# Designing a minibinder for a Hypericum PR-10 protein

The target was a pathogenesis-related class 10 (PR-10) protein from Hypericum, and the binder was an 88-residue miniprotein.

Target sequence: MSVYSVRQDYTSKVKAHRLFTALVPERHVVLLKVLPQNFKSIEIVQGDGGVGTIKRTNFSDDFPYRYMVYRIDEMDKENLYGKCTYFEGDGLDKYGAETMVYEIKFEETNQGSRGYEIIHYHPKPGCEVKKDQVGVAINLFNKVEEYLLANPDIYA

Starting binder: NNYNIKSTITGIQTDGDDVETLIIKIKEDGDIVYVLYEESDGDTVTVTYDPDTGNLTIEASEEDMLDEAYESDFGEVFEDIINYLRSR

Predicted starting complex, target first:
């Protein structure tokens, strides 16, 4: 059985707690604002926004797939770490994945922050995961970083 | 030329004991300056690009590794990046 993961390591002048807030607890607000061409809505299906919450991401009409559903597995505000699992949706089918596990971690530095995001793709039986998603990960982080740089009071 | 790397992207494909790795290093302005394809036996293809001069260097650890990289599980992504850099 094959396994595929994509990790992005980055540095930023934005403080880590601002990036964590934008990309983890406030992800649904921020992504709709900075990437409206990708995201139509992100809805809470079950839960209060904390661990165990299930959310449905509906992608834009011109996007190659329509939705994914994920569960928040971990949200550690003290250590700036988040983890969630995508387990349903035609977005998974497009990549040949049964599940995708997303992890994100930030830490403060003297010059701002450093961090990483990892996506682990678990293929459907008999499938190989498509590798064309590398550019999407870069664009998402860059757009959020640009937004926070342009709006220094947000999540300050 | 020394560049401040903004982000590093690492793709890892594992099939039993066989591991393929693709590493991409990106400057703050978005320019790709380094690509490494690596197999678990230590064979590599290293691509370096100097955005100031346009110079592109491709170094393979063995003579046929570039063809093997194009035929690998990362082959389409690797080829797309190389074609992009050559067109710059």
């Amino acid at each position: 059985m094959s396994v595929y993961s994509v990790r992005q390591d980055y540095t930023s002048k934005v403080k880590a707690h601002r990036l964590f807030t934008a990309l983890v607890p406030e992800r649904h607000v921020v992504l709709l604002k900075v990437l409206p061409q990708n995201f139509k809505s992100i809805e809470i299906v079950q839960g209060d926004g904390g661990v165990g919450t299930i959310k449905r991401t509906n992608f834009s009409d011109d996007f190659p797939y329509r939705y994914m559903v994920y569960r928040i597995d971990e949200m550690d505000k003290e250590n700036l770490y988040g983890k969630c699992t995508y387990f349903e949706g035609d977005g998974l089918d497009k990549y040949g994945a049964e599940t995708m596990v997303y992890e994100i971690k930030f830490e403060e530095t003297n010059q701002g922050s450093r961090g990483y995001e990892i996506i682990h793709y678990h293929p459907k039986p008999g499938c190989e995961v498509k590798k064309d998603q590398v550019g999407v990960a870069i664009n998402l982080f860059n757009k959020v970083e640009e937004y926070l740089l342009a709006n220094p009071d947000i999540y300050a | 030329n020394n560049y401040n790397i903004k982000s590093t992207i690492t793709g890892i494909q594992t099939d039993g004991d066989d591991v393929e790795t693709l590493i991409i290093k990106i400057k703050e302005d978005g320019d790709i300056v380094y690509v490494l394809y690596e197999e678990s036996d230590g064979d590599t293809v290293t691509v370096t690009y100097d955005p100031d001069t346009g110079n592109l260097t491709i170094e393979a650890s063995e003579e046929d590794m570039l063809d093997e990289a194009y035929e690998s599980d990362f082959g389409e992504v690797f080829e797309d990046i190389i074609n992009y850099l050559r067109s710059r």

The site comprised the target's first strand (Ser2 to Ser12), a loop including Lys131 and Val134, and a helix bearing Ile138, Phe141 and Glu145. The binder's first strand paired with the target's through backbone hydrogen bonds.

Every structure and binding change here was computed, and none was measured. Each design was built on the best so far, called the baseline, and compared with it.

## 1. K6R

The binder's Lys6 paired backbones with target Thr11, while its side chain hydrogen-bonded to that residue's backbone and formed a salt bridge with target Glu145. K6R was predicted to be a setback. Arginine kept the pairing and salt bridge but lost the side-chain bond to Thr11, suggesting that positive charge alone was not enough.

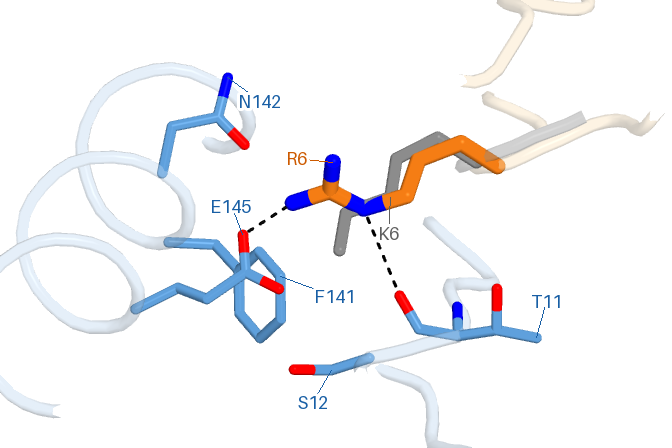
K6R near target Thr11 and Glu145, with the old side chain gray, the new one orange and target residues blue. In every panel, a dashed line is a polar contact in that particular model; the text goes by what most predictions agree on, which may be fewer bonds.

## 2. K6F, T8R, D15N

Besides Lys6, this design changed Thr8, paired with target Asp9, and Asp15, resting against target Ser2. Modeling indicated greatly impaired binding. Phe6 lay against target Phe141 and Asn142 without lysine's polar links, Arg8 kept the pairing, and Asn15 had no steady partner. The binder shifted, and its Gln13 lost several contacts. No mutation could be blamed individually.

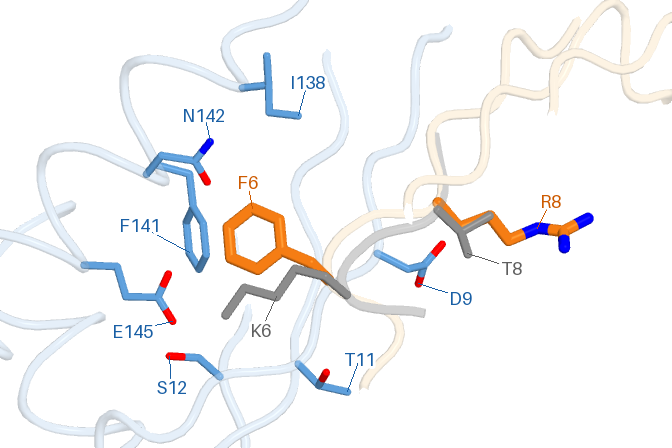
K6F and T8R near target Asp9, Thr11 and Phe141.

## 3. K6S

Serine replaced the lysine that linked target Thr11 and Glu145. The variant was expected to bind far less avidly than the baseline. Only the backbone pairing survived at this position, probably because serine was too short to reach lysine's partners.

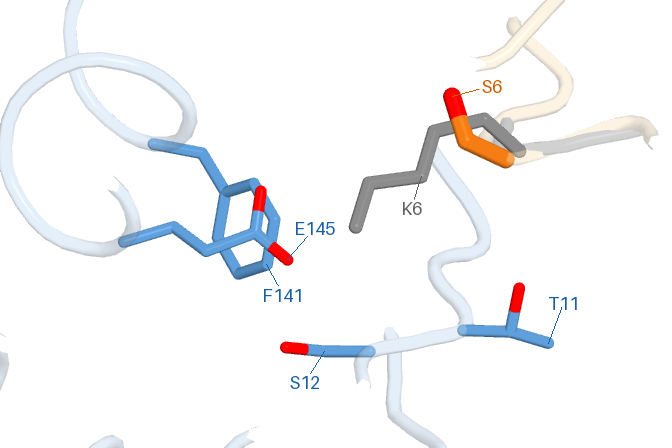
K6S near target Thr11 and Glu145.

## 4. I5F, S7Q, V77D

Binder Ile5 grazed target Thr11, Ser7 skimmed target Gln8 to Tyr10, and Val77 leaned on target Lys131. When these mutations were modeled, the complex was destabilized. Phe5 stayed peripheral, Gln7 hydrogen-bonded to target Gln8, and Asp77 met target Val134. Placing a charge against that nonpolar side chain may have hurt, as may binder Gln13's loss of its bonds to target Ser2 and Val3.

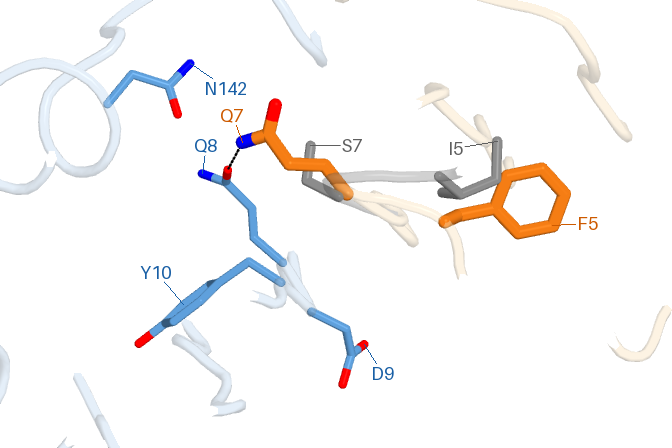
S7Q and I5F with target Gln8, Asp9, Tyr10 and Asn142.

## 5. K6Q, Q13M, D73W

Lys6 changed alongside Gln13, which hydrogen-bonded to target Ser2, Val3 and Lys131, and Asp73, which sat near the like-charged target Glu128. The combination was a large predicted setback. Gln6 hydrogen-bonded to Glu145 but lost the side-chain link to target Thr11, Met13 offered only packing, and Trp73 touched target Val129 and Lys131. The binder shifted, and the lost polar contacts plausibly outweighed any relief from charge repulsion.

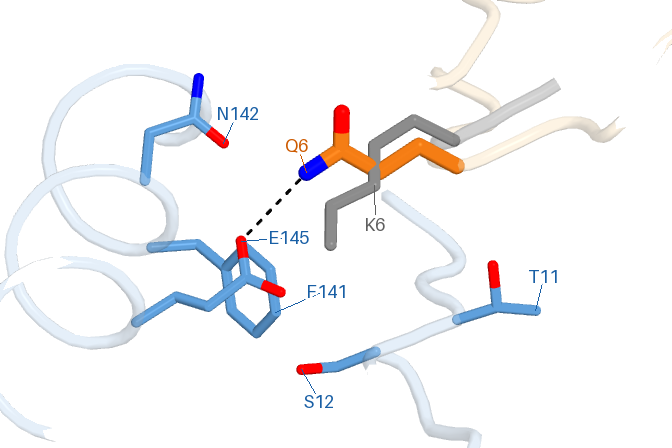
K6Q near target Thr11 and Glu145.

## 6. S7W, T10W, T14I

Binder Ser7 touched the target only lightly, while Thr10 and Thr14 paired with target Arg7 and Val3. Predicted binding was severely impaired. The model could not place the binder reliably, so there were no new contacts to read. The bulky tryptophans may have obstructed strand pairing.

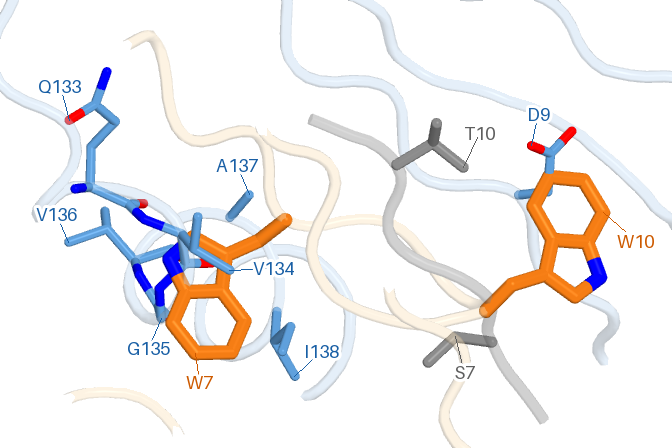
T10W and S7W, laid onto the earlier design's pose, with target Asp9 and Gln133 to Ile138.

## 7. G11A

Binder Gly11 sat mid-strand, just brushing target Tyr4, Ser5 and Val6. The G11A variant was expected to bind more avidly, and it became the baseline. Alanine touched the same residues just as lightly, so contacts did not explain the gain. Its methyl group may have steadied the strand by restricting the backbone.

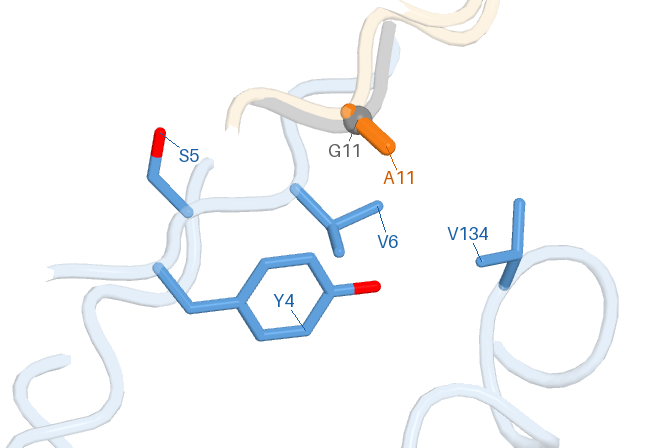
G11A near target Tyr4, Ser5, Val6 and Val134.

## 8. F74L

Phe74, in a binder loop, rested against target Tyr4 and Lys131. When F74L was modeled, the complex was essentially unaffected, and the baseline kept phenylalanine. Leucine reached the same partners, suggesting that this spot needed no aromatic ring.

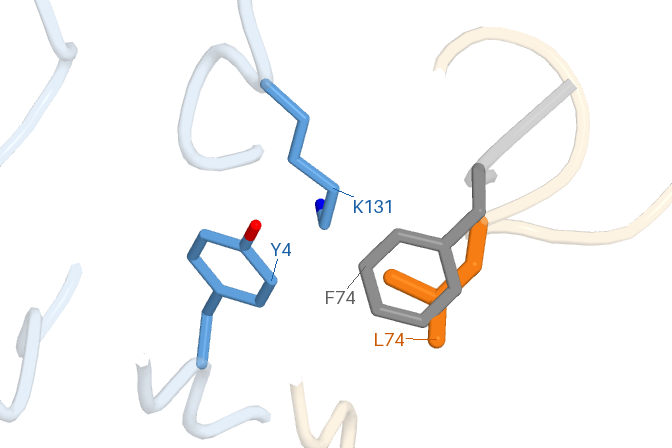
F74L beside target Tyr4 and Lys131.

## 9. I9E, Q13I, V77G

Binder Ile9 lay against target Gln8 and Val134, Gln13 hydrogen-bonded to target Val3 and Lys131, and Val77 touched Lys131. Together, these mutations were a major predicted setback. Glu9 gained hydrogen bonds to target Gln8 and Gly135, but put a charge against target Val6 and Val134, probably a costly setting. Ile13 could only pack, and Gly77 lost steady contact, so the blame may have been shared.

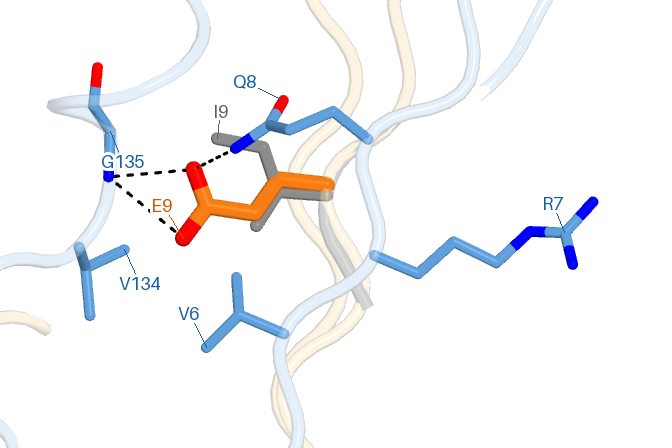
I9E among target Val6, Gln8, Val134 and Gly135.

## 10. K6S

Lys6, still linking target Thr11 and Glu145, was changed to serine again, now with binder Ala11 present. The model indicated impaired binding, though less severely than in design 3. Serine again kept only the backbone pairing, supporting the idea that lysine's side-chain links mattered.

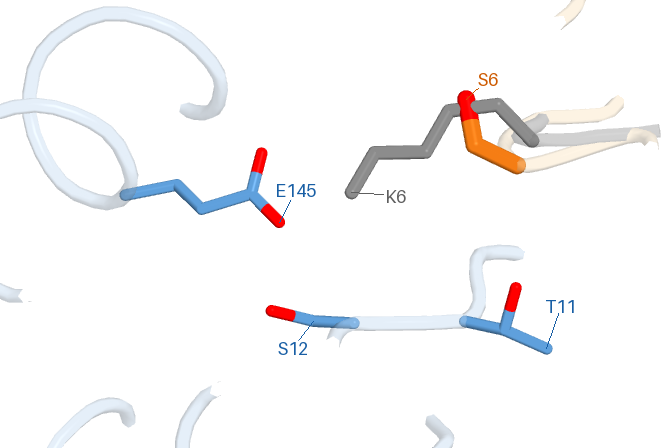
K6S with target Thr11, Ser12 and Glu145.

## 11. I5L, G16P, F74W

Binder Ile5 and Gly16 grazed target Thr11 and Met1, respectively, while Phe74 lay against target Tyr4 and Lys131. This variant was expected to bind much less avidly. Leu5 gained a backbone bond to Thr11, Pro16 stayed marginal, and Trp74 added a hydrogen bond to Tyr4, but binder Val77 lost Lys131. The contacts hardly explained so large a drop; tryptophan's bulk or proline's rigidity may have contributed.

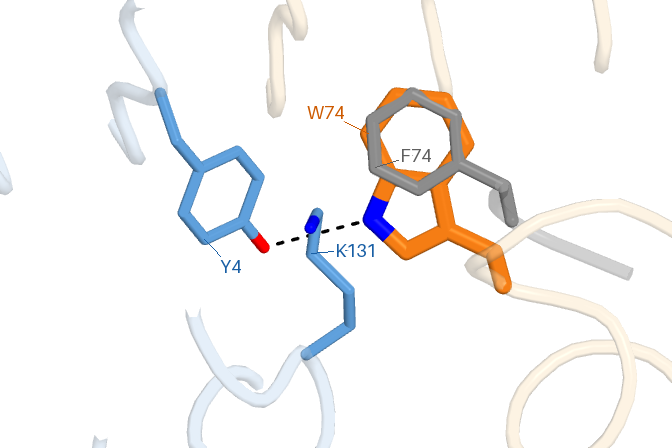
F74W beside target Tyr4 and Lys131.

## 12. S7T, I12T, Q13Y

Binder Ser7 now touched target Tyr10, Ile12 paired with target Ser5, and Gln13 hydrogen-bonded to target Val3 and Lys131. When these mutations were modeled, the complex was stabilized, and all three entered the baseline.

Thr7 packed against both Tyr10 and target Ile138, Thr12 preserved the pairing, and Tyr13 traded glutamine's hydrogen bonds for packing across target Ser2, Tyr4 and Lys131. Binder Asp73 also met Lys131, while Val77 left it. Broader packing and threonine's preference for strands were plausible causes, but no mutation was tested alone.

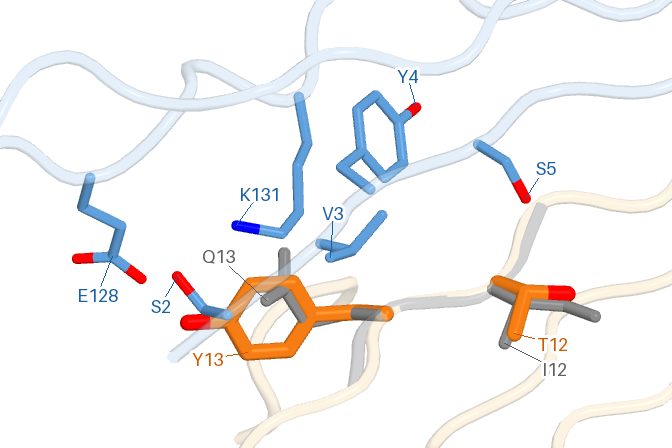
Q13Y and I12T near target Ser2, Tyr4, Ser5 and Lys131.

## 13. K6H

Histidine replaced Lys6, which still bridged target Thr11 and Glu145. K6H was likely a wash in the model, so lysine stayed. His6 kept the side-chain bond to Thr11's backbone, hydrogen-bonded to Glu145 and rested on target Phe141, while binder Ile5 gained a backbone bond to Thr11. Of the replacements so far, only histidine preserved that side-chain bond, suggesting it mattered more than a formal salt bridge.

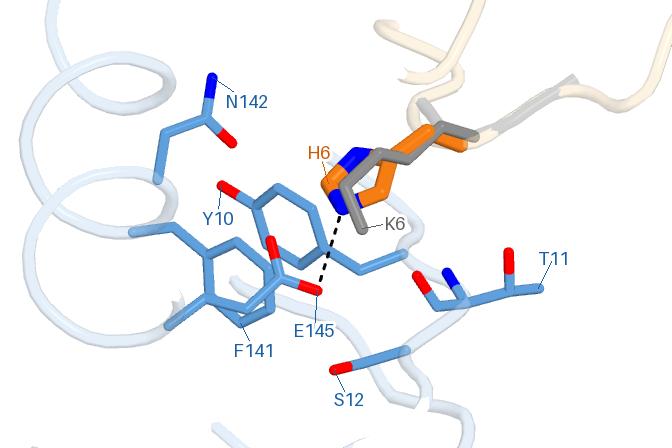
K6H among target Thr11, Phe141 and Glu145.

## 14. T7S, A11T, V77I

Binder Thr7 packed against target Tyr10 and Ile138, Ala11 brushed target Tyr4 to Val6, and Val77 now touched target Val134. The model indicated greatly impaired binding. The binder docked differently: its Ser7 reached target Ser12 and Glu145, its Thr11 met target Gln8 and Val134, and its Ile77 touched target Gly135. Threonine may have been too large for position 11, though the other mutations could also have unsettled the pairing.

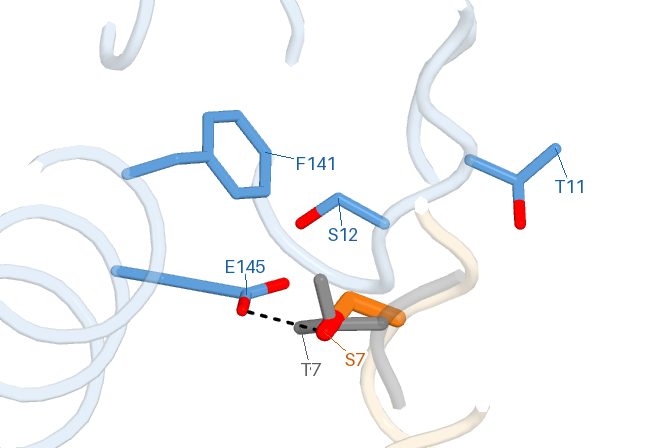
T7S near target Ser12 and Glu145, with the old binder laid onto the new pose.

## 15. I5M, T8I, T10H

Binder Ile5 skimmed target Thr11, while Thr8 and Thr10 paired with target Asp9 and Arg7. The variant was expected to bind far less avidly. These contacts all persisted, and only binder Phe74's packing on target Lys131 disappeared, leaving the drop largely unexplained. Threonine may simply have suited these polar neighbors better.

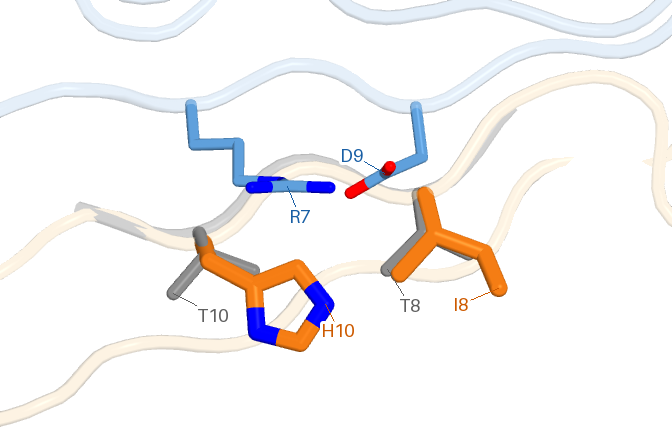
T10H and T8I opposite target Arg7 and Asp9.

## 16. I5V, T10S, A11N

Ile5 and Thr10, by target Thr11 and Arg7, changed alongside Ala11, which lightly touched the target's strand and Val134. When this design was modeled, the complex was destabilized. Val5 and Ser10 kept the old contacts, while Asn11 hydrogen-bonded to target Tyr4 and pressed against target Val6. A polar amide may have suited that nonpolar spot poorly, and serine favors strands less than threonine does.

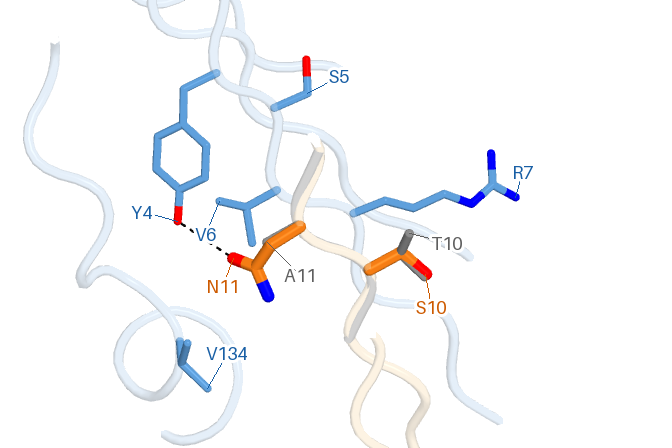
A11N and T10S near target Tyr4, Val6 and Arg7.

## 17. K6Y, D73N, F74Y

Binder Lys6 linked target Thr11 and Glu145, Asp73 lay by target Glu128 and Lys131, and Phe74 touched target Tyr4 and Lys131. The trio was a large predicted setback. Tyr6 hydrogen-bonded to target Asn142 and Glu145 but lost Thr11 entirely. Asn73 bonded to Tyr4 and Tyr74 kept its packing, while binder Tyr13 lost Lys131. The broken pairing at position 6 was a plausible, but unisolated, cause.

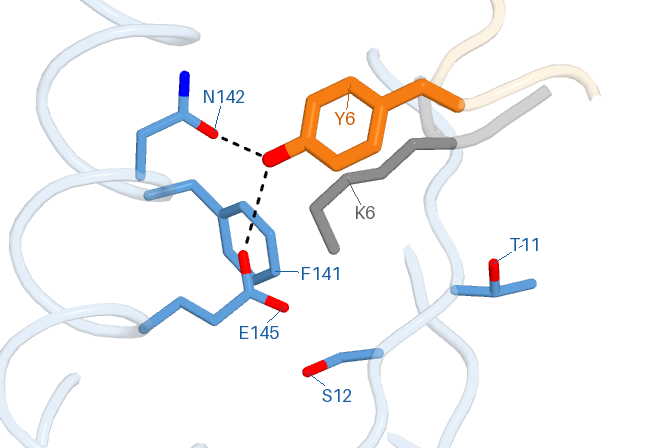
K6Y near target Thr11, Asn142 and Glu145.

## The final design

Design 12 was the best overall, carrying S7T, G11A, I12T and Q13Y. It had a confidently modeled interface and was predicted to bind far better than the start.

Final binder: NNYNIKTTITATYTDGDDVETLIIKIKEDGDIVYVLYEESDGDTVTVTYDPDTGNLTIEASEEDMLDEAYESDFGEVFEDIINYLRSR

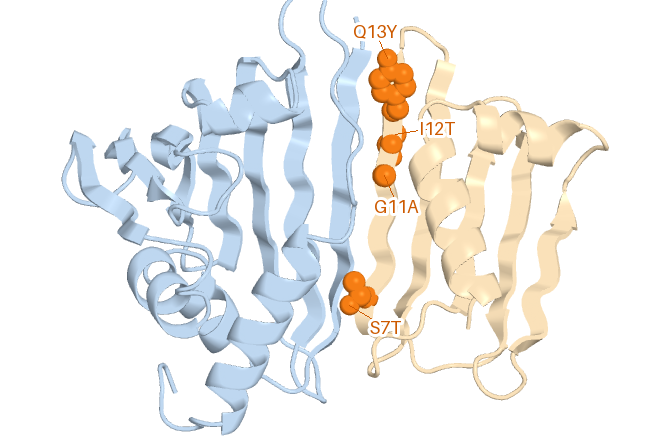
The final complex, with the target pale blue, the binder pale orange and side chains differing from the start as orange spheres.

## What this target wants

The predictions favored an intact strand pairing, with binder positions 6, 8, 10, 12 and 14 opposite target Thr11, Asp9, Arg7, Ser5 and Val3. The best design had threonine at all but the first. Position 6 favored lysine or histidine, whose side chains reached both Glu145 and Thr11's backbone.

Between the paired positions, the model favored compact Thr7 and nonpolar Ile9 against target Ile138, small Ala11, and aromatic Tyr13 across target Tyr4 and Lys131. Position 74 accepted phenylalanine or leucine, and Val77 supplied nonpolar contact with target Val134.

The predictions argued against arginine or serine at position 6. Less certainly, because those mutations came in groups, they disfavored tryptophans in the strand, larger polar residues at position 11, and negative charges against Val134. New hydrogen bonds alone were a poor guide to predicted binding.